# Mutations in a nanobody designed against flagellar protein FliT

The target was FliT from Romboutsia lituseburensis DSM 797: MNNCELYKSISVDILNLLESDNLEALEDLMSKREKILKEEEHNKEFKKTLINEGILDIDLNIKDLLSKNIEKVKEEIREHKLSQKASSSYINIVNQKINIFNTKV

The starting binder was a nanobody (VHH): QVQLQESGGGLVQAGGSLRLSCAASGSTVRIYVMGWYRQAPGKEREFVAGILSKRLINYADSVKGRFTISRDNDTVYLQMNSLKPEDTAVYYCAASSSSFSYPEEDFDYWGQGTQVTVSS

Folding the sequences together gives this model.
């Protein structure tokens, strides 16, 4: 499986996890995506291929779902007095992963 | 190597409902998008609906509000409500293992079709 196919497959896995409110494997999958982006950072054809195959819509939906999850956790802190340290660590981890596709060509 | 098999077609009165199903088999590759096309006699085949995930669903304008697409792994469904005679067509299941988009040319696999006939 080449890096374009792997990136697409992982991106759909991330989307499915977020749609089911399952965050357990999210950090691992996001890290695998980041590793692929680093490996291909000087490959102009990599990003062009992914864009031609529709990755931008997937990425936008991932970013939207991550943002919704962050706001949900923040609201629960305000309303239910959850442990601030544990909740803040979670929010910081998710925030660090939210902007995977920010690099301009 | 991916085979798509449609089911659920038939004859129904206008205003009625039908549910189409399509299962993919023989796949060793991931199927990203599944969808439905239809072709009425003497017309070009046209897009009906496509699905990647719960958030990524598209409908043709002519079926919005009446048809609902859903998916469970490699099985796609089309719930067709408030059927009209103009919905009469052969309905084709389609799937893509290469693209996240819905142009007809991006679909790699096609079923043989199932007839839907809506009588007045």
């Amino acid at each position: 499986m080449n890096n374009c196919e792997l990136y697409k497959s992982i991106s759909v896995d991330i989307l499915n996890l977020l749609e089911s409110d399952n965050l357990e494997a999210l950090e691992d999958l996001m890290s695998k995506r980041e590793k692929i982006l680093k490996e291909e950072e000087h490959n102009k054809e990599f990003k062009k291929t992914l864009i031609n195959e529709g990755i931008l819509d997937i990425d936008l939906n991932i970013k939207d779902l991550l943002s919704k999850n962050i706001e949900k956790v923040k609201e629960e802190i305000r309303e239910h007095k959850l442990s601030q340290k544990a909740s803040s660590s979670y929010i910081n981890i998710v925030n660090q992963k939210i902007n995977i596709f920010n690099t301009k060509v | 190597q991916v085979q798509l098999q449609e089911s659920g077609g038939g004859l129904v009165q206008a205003g009625g409902s039908l549910r189409l199903s399509c299962a993919a088999s023989g796949s060793t590759v991931r199927i990203y998008v599944m969808g439905w096309y239809r072709q009425a006699p003497g017309k070009e085949r046209e897009f009906v609906a496509g699905i990647l995930s719960k958030r990524l669903i598209n409908y043709a304008d002519s079926v919005k509000g009446r048809f609902t697409i859903s998916r469970d792994n490699d099985t796609v469904y089309l719930q067709m409500n408030s059927l009209k005679p103009e919905d009469t067509a052969v309905y084709y299941c389609a799937a893509s293992s290469s693209s996240f988009s819905y142009p007809e040319e991006d679909f790699d696999y096609w079923g043989q079709g199932t007839q839907v006939t809506v009588s007045s």

The mostly helical site spanned two stretches of the target, Glu5 to Glu19 and Asn52 to Lys68. Its nonpolar residues Val12, Leu15, Ile55 and Ile58 lay among charged ones, including Lys8, Asp13, Glu19 and Glu53. All three binding loops of the nanobody, CDR1 to CDR3, made contact. Numbering is sequential along each chain and follows no antibody scheme.

All structures and effects on binding described here were inferred by computation, not observed. Each variant was made by mutating the running best, initially the starting binder, and was compared with it.

(1) The first variant combined Arg30→Leu in CDR1 with Ser99→Tyr in CDR3. Arg30 had formed a salt bridge with target Asp13, hydrogen-bonded to Ser9 and rested against Val12, while Ser99 had bonded to the backbone of target Glu53. The pair was expected to reduce affinity greatly. No reliable binding arrangement emerged. Leucine cannot replace arginine's polar bonds, and tyrosine may have been too bulky, but the two effects were not separated.

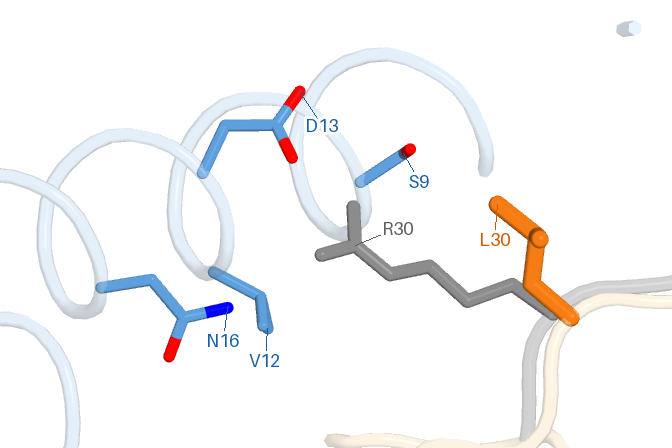
Arg30→Leu overlaid on the earlier pose, with the old side chain gray, the new one orange, and target Ser9, Val12, Asp13 and Asn16 blue. Throughout, dashed lines are the polar contacts of just the one model drawn; the text goes by what most predictions agree on, which may be fewer bonds.

(2) Arg55→Ala in CDR2 was paired with Phe100→Tyr in CDR3. Arg55 had contacted target Glu19, Asn61, Asp64 and Leu65, and Phe100 had nestled among target Lys8, Val12, Gly54, Ile55 and Ile58. These mutations were expected to reduce affinity. Ala55 kept only a backbone hydrogen bond to Glu19. Tyr100 retained the ring's contacts and bonded to the Lys8 backbone, but binder Ser99 lost its bond to target Glu53. Either the shortened side chain or a hydroxyl in largely nonpolar surroundings could have been costly.

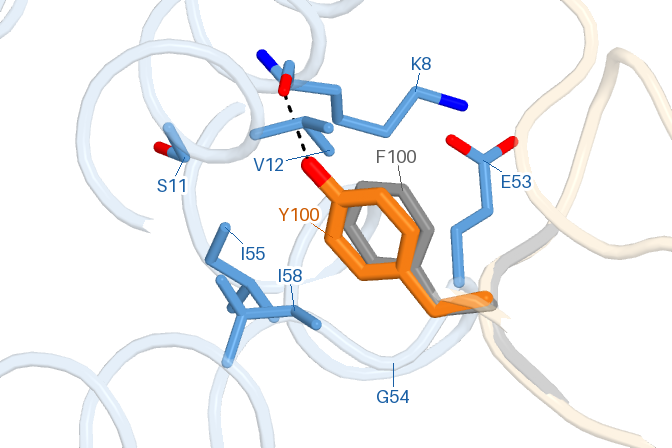
Phe100→Tyr with nearby target residues, including Lys8, Val12, Ile55 and Ile58.

(3) This variant carried Leu52→Ile in CDR2 and Ser101→Arg in CDR3. Leu52 had leaned on target Ile58, and Ser101 had only grazed target Glu53. Together they were expected to enhance affinity, and the variant became the running best. Ile52 still met Ile58, while Arg101 lay against Glu53 and Gly54. Binder Ser99 also settled against Glu53, and binder Tyr32 exchanged its contacts with target Ser9 for a hydrogen bond to Glu5. A long, positive side chain plausibly suited the acidic Glu53, although neither mutation was tested alone.

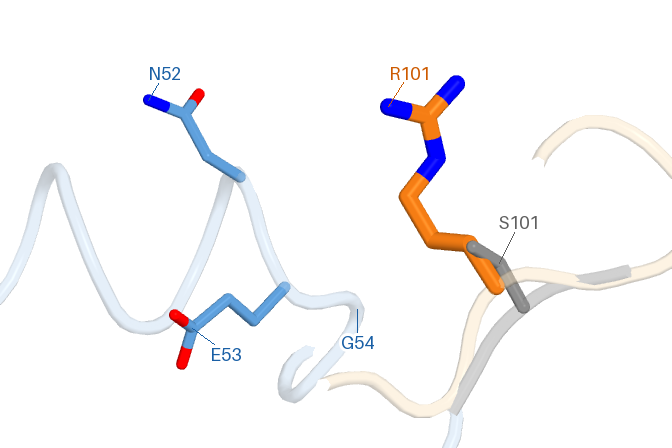
Ser101→Arg beside target Asn52, Glu53 and Gly54.

(4) Tyr32→Arg in CDR1 was combined with Phe100→Tyr. Tyr32 had hydrogen-bonded to target Glu5, and both original rings had covered target Lys8 and Val12. A large reduction in affinity was expected. The binder could not be placed with confidence. Arginine may have sacrificed aromatic packing while bringing a like charge toward Lys8, adding to any cost of Tyr100.

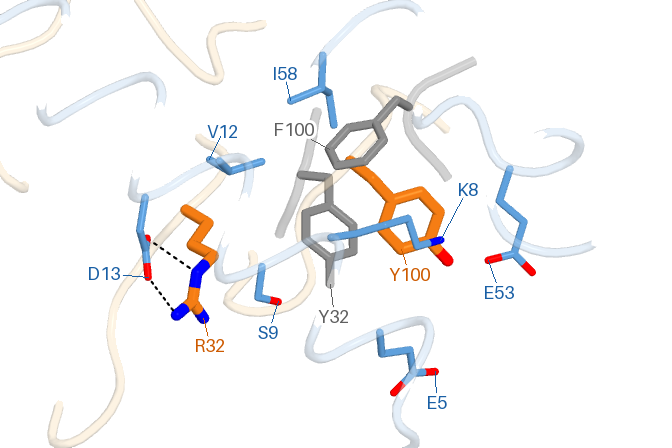
Tyr32→Arg and Phe100→Tyr with target residues including Glu5, Lys8, Val12 and Ile58.

(5) Two CDR3 mutations followed, Arg101→Asp and Asp106→Ser. Arg101 had lain against target Glu53 and Gly54, whereas Asp106 had no consistent partner on the target. The variant was expected to reduce affinity sharply. Its bound position was uncertain. Repulsion between Asp101 and Glu53 was a likely cause, though an indirect effect of Ser106 on loop shape remained possible.

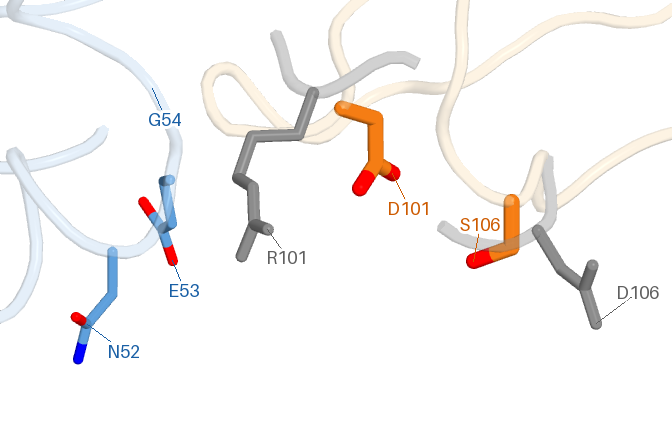
Arg101→Asp and Asp106→Ser overlaid on the earlier pose, with target Asn52, Glu53 and Gly54.

(6) Asn58→Lys changed a binder CDR2 residue that had made no lasting contact with the target. Affinity was expected to stay about the same, and the mutation was not carried forward. Lys58 found no steady partner either, which probably explained why the added charge mattered little.

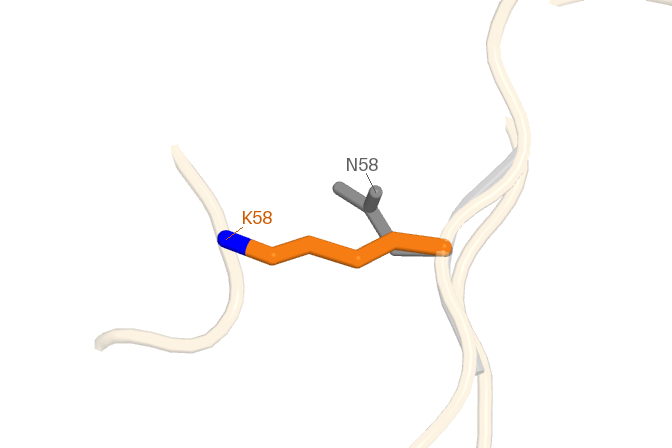
Asn58→Lys, with no target residue near enough to be drawn.

(7) Ser99→Gln and Phe100→Ser altered neighbouring CDR3 positions. Ser99 had touched target Glu53, and Phe100 had bridged the two stretches of the site, from Lys8 and Val12 to Ile55 and Ile58. The combination was expected to reduce affinity greatly. No dependable model of the complex resulted. Serine is too small and polar to cover that surface, so losing the ring was the likelier cause, although Gln99 may have contributed.

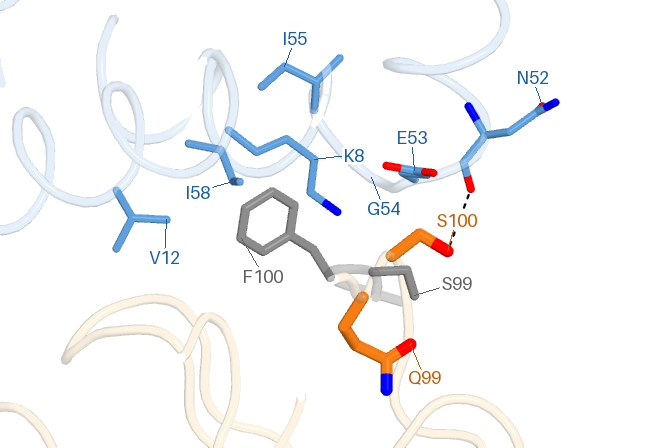
Ser99→Gln and Phe100→Ser with target residues including Val12, Glu53, Ile55 and Ile58.

(8) In CDR2, Ile52→Asn was made together with Leu56→Thr. Ile52 had rested on target Ile58, and Leu56 on target Asn61. The expected result was a steep reduction in affinity. New contacts could not be assigned reliably. Both replacements were more polar, and asparagine in particular would be a poor partner for the hydrocarbon side chain of Ile58.

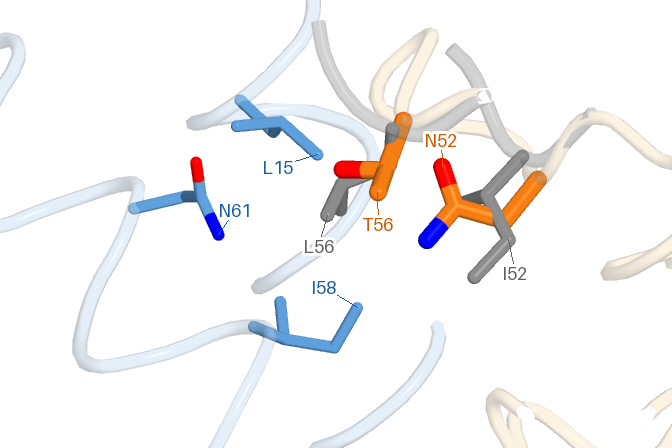
Ile52→Asn and Leu56→Thr overlaid on the earlier pose, with target Leu15, Ile58 and Asn61.

(9) Leu56→Ser, on its own, replaced the side chain that had rested on target Asn61. It was expected to leave affinity essentially unchanged, and the running best kept leucine. Ser56 only brushed target Glu19, Ile58 and Asn61. This tolerance of a small polar residue suggested that Asn52 had been the greater problem in variant 8.

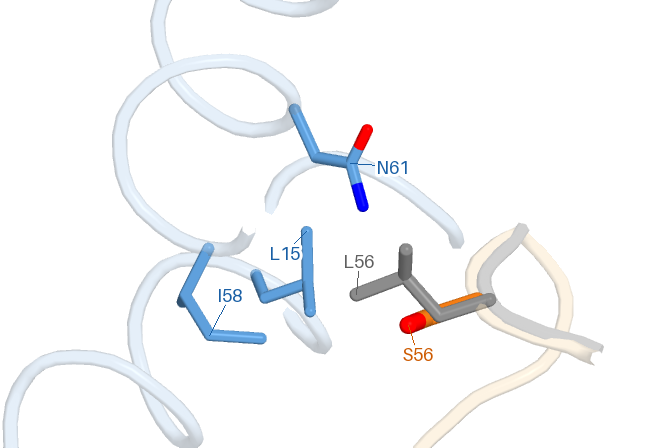
Leu56→Ser beside target Leu15, Ile58 and Asn61.

(10) Arg55→Lys was paired with Phe100→Tyr. Arg55 had touched target Glu19 and Leu65, hydrogen-bonded to Asn61 and formed a salt bridge with Asp64; Phe100 had occupied the patch around target Val12 and Ile55. The pair was expected to reduce affinity greatly. Lys55 kept only the Glu19 and Leu65 contacts, and Tyr100 again bonded to the target Lys8 backbone. Binder Arg101 gained a bond to the target Asn52 backbone, but in CDR1, Tyr32 lost its bond to target Glu5 and Arg30 its packing against Ser9. Every variant containing Tyr100 had fared worse, casting suspicion on the hydroxyl, though the contacts did not clearly explain the size of this drop.

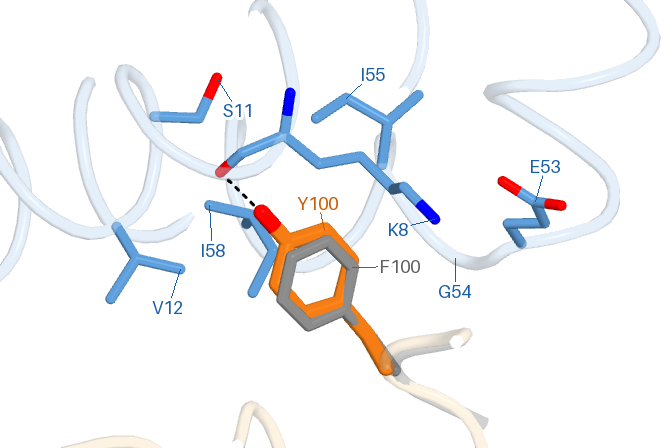
Phe100→Tyr among target residues including Lys8, Ser11, Val12 and Ile55.

(11) Phe100→Arg was tested alone. Besides its ring contacts with target Lys8, Val12, Gly54, Ile55 and Ile58, Phe100 had shared a backbone hydrogen bond with Glu53. This single mutation was expected to reduce affinity severely. No convincing bound arrangement was found. The patch probably needed a nonpolar partner and could not accommodate a positive charge next to Lys8.

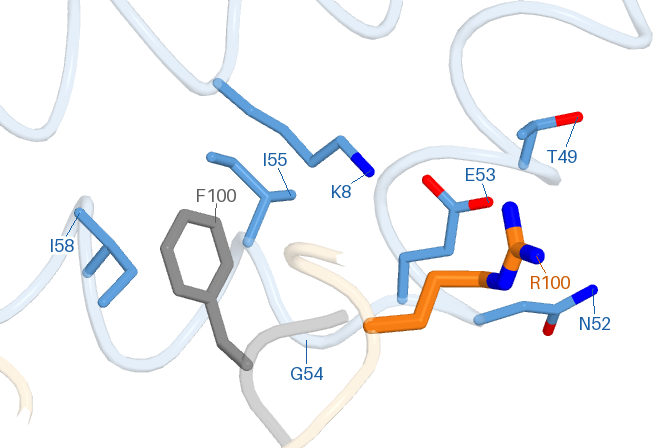
Phe100→Arg overlaid on the earlier pose, with target residues including Lys8, Glu53, Ile55 and Ile58.

(12) Arg55→Gln and Leu56→Val were introduced together in CDR2. Arg55 had bonded to target Glu19, Asn61 and Asp64 and touched Leu65, with the positive Lys68 nearby; Leu56 had touched Asn61. The variant was expected to enhance affinity and became the running best. Gln55 kept only the backbone bond and packing with Glu19, while Val56 reached target Leu15 as well as Asn61. The Asp64 salt bridge was therefore dispensable here. Relief of repulsion from Lys68, the new nonpolar contact, or both may have outweighed its loss.

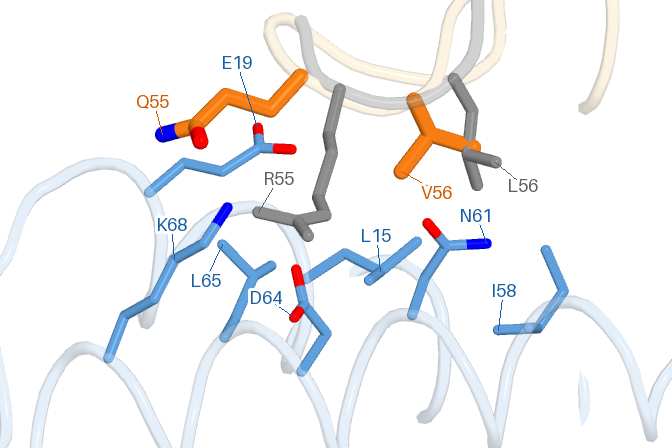
Arg55→Gln and Leu56→Val with target residues including Leu15, Glu19, Asn61, Asp64 and Lys68.

(13) Ser53→Glu replaced a CDR2 residue that had hydrogen-bonded to target Glu19. Affinity was expected to be greatly reduced. The new glutamate touched target Val12 but made no bond to Glu19. Binder Lys54 also lost its backbone bond to Glu19, Tyr32 its bond to target Glu5, and Arg30 its packing against target Ser9. A larger, negative side chain near Glu19 probably unsettled both CDR2 and CDR1.

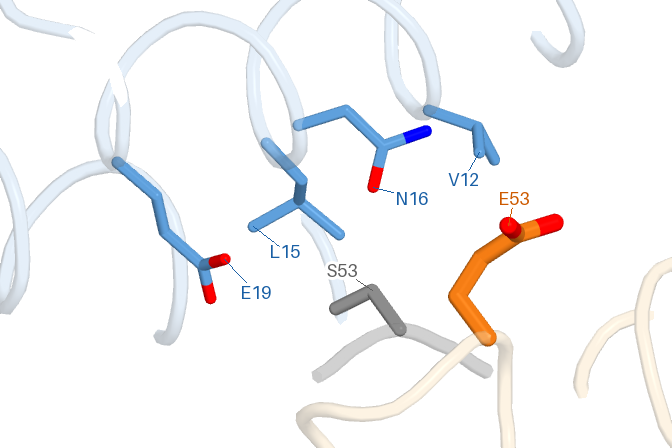
Ser53→Glu beside target Val12, Leu15, Asn16 and Glu19.

(14) Arg30→Leu recurred, this time with Ser99→Gly. Arg30 had engaged target Ser9, Val12 and Asp13, and Ser99 had touched target Glu53 and bonded to its backbone. These mutations were expected to reduce affinity sharply. The complex could not be modelled with confidence. The resemblance to variant 1 pointed to the loss of arginine's polar bonds, but both variants also changed Ser99, and glycine could have loosened CDR3.

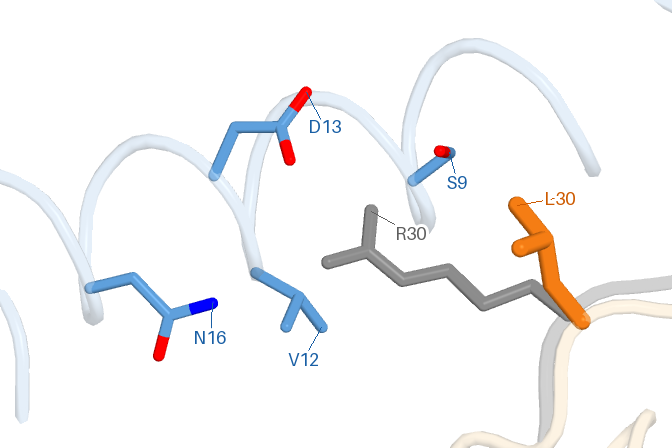
Arg30→Leu overlaid on the earlier pose, with target Ser9, Val12, Asp13 and Asn16.

(15) Ser53→Lys put a positive residue in place of the serine that had bonded to target Glu19. A large reduction in affinity was expected. The binder had no well-defined placement, despite the complementary charge. Since glutamate had also fared badly, the position probably called for a small hydrogen-bonding side chain more than for either charge.

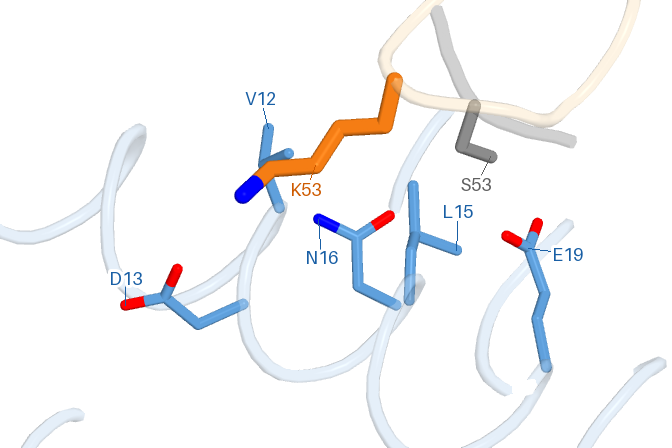
Ser53→Lys overlaid on the earlier pose, with target residues including Val12, Leu15 and Glu19.

(16) Arg30→Thr was combined with Phe100→Glu. Arg30 had bonded to target Ser9 and Asp13, and Phe100 had covered target Val12, Ile55 and Ile58. The variant was expected to reduce affinity greatly. No trustworthy contacts could be identified. Threonine cannot form the salt bridge, and glutamate would be costly to bury against nonpolar residues, so either mutation might have sufficed.

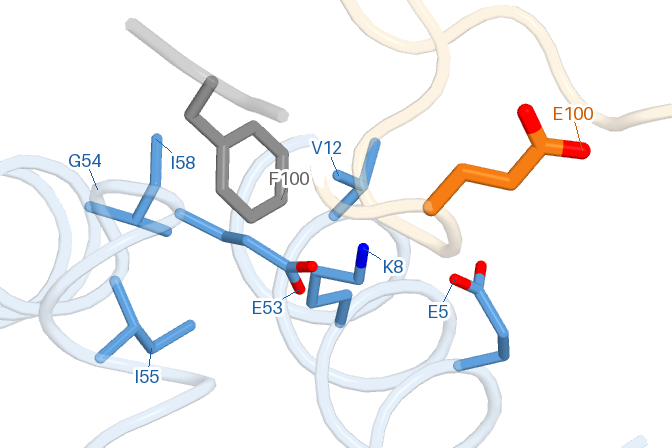
Phe100→Glu overlaid on the earlier pose, with target residues including Lys8, Val12, Ile55 and Ile58.

(17) Ser98→His changed a CDR3 residue whose backbone had hydrogen-bonded to target Lys8. The mutation was expected to enhance affinity, and the variant became the running best. His98 preserved that bond and lay against target Glu53, while binder Ser99 gave up its packing there but kept its hydrogen bond. The imidazole ring probably covered Glu53 more effectively than serine had.

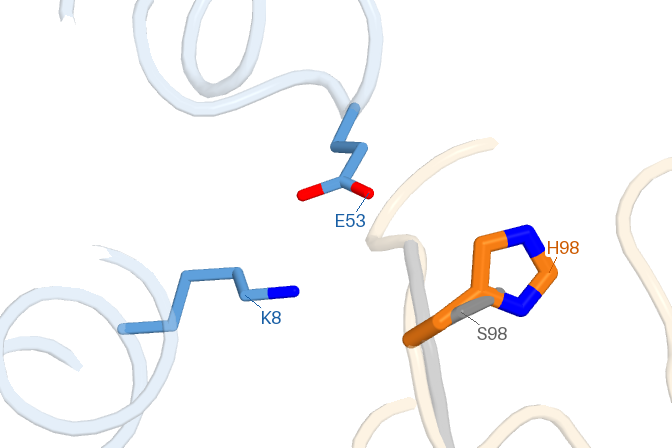
Ser98→His with target Lys8 and Glu53.

Variant 17 was the best design overall. It carried Leu52→Ile, Arg55→Gln, Leu56→Val, Ser98→His and Ser101→Arg, which together were expected to enhance affinity greatly over the starting binder, and its interface was predicted with confidence.

Its sequence was: QVQLQESGGGLVQAGGSLRLSCAASGSTVRIYVMGWYRQAPGKEREFVAGIISKQVINYADSVKGRFTISRDNDTVYLQMNSLKPEDTAVYYCAASSHSFRYPEEDFDYWGQGTQVTVSS

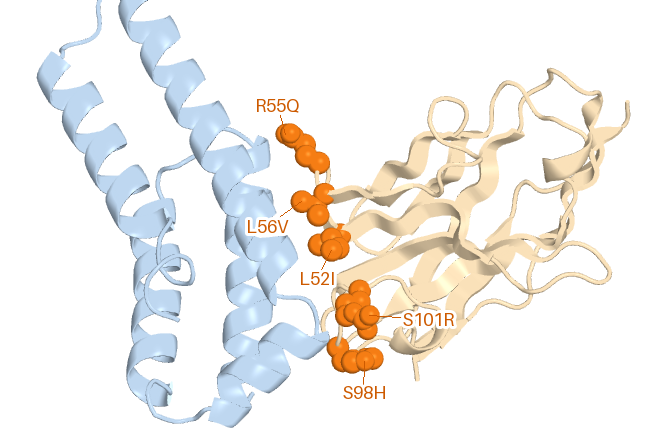
The final complex, with the target pale blue, the binder pale orange and the side chains that differ from the start as orange spheres.

The predictions favored a binder built around Phe100, whose nonpolar ring covered target Val12, Ile55 and Ile58, with binder Ile52 also meeting Ile58. In CDR1 they favored keeping a long, positive Arg30 opposite target Asp13 and an aromatic Tyr32 over Lys8 and Val12, although these were only mutated alongside other positions. In CDR2, a small Ser53 and the backbone at positions 54 and 55 held target Glu19, and neutral Gln55 with compact, nonpolar Val56 was the preferred pairing. In CDR3, the favored designs set the larger His98 and positive Arg101 against target Glu53.

The predictions disfavored long, charged side chains at binder position 53 and arginine at 100. With less certainty, because the mutations came in pairs, they also argued against tyrosine, serine or glutamate at 100, a polar residue at 52, an acid at 101, and replacing Ser99.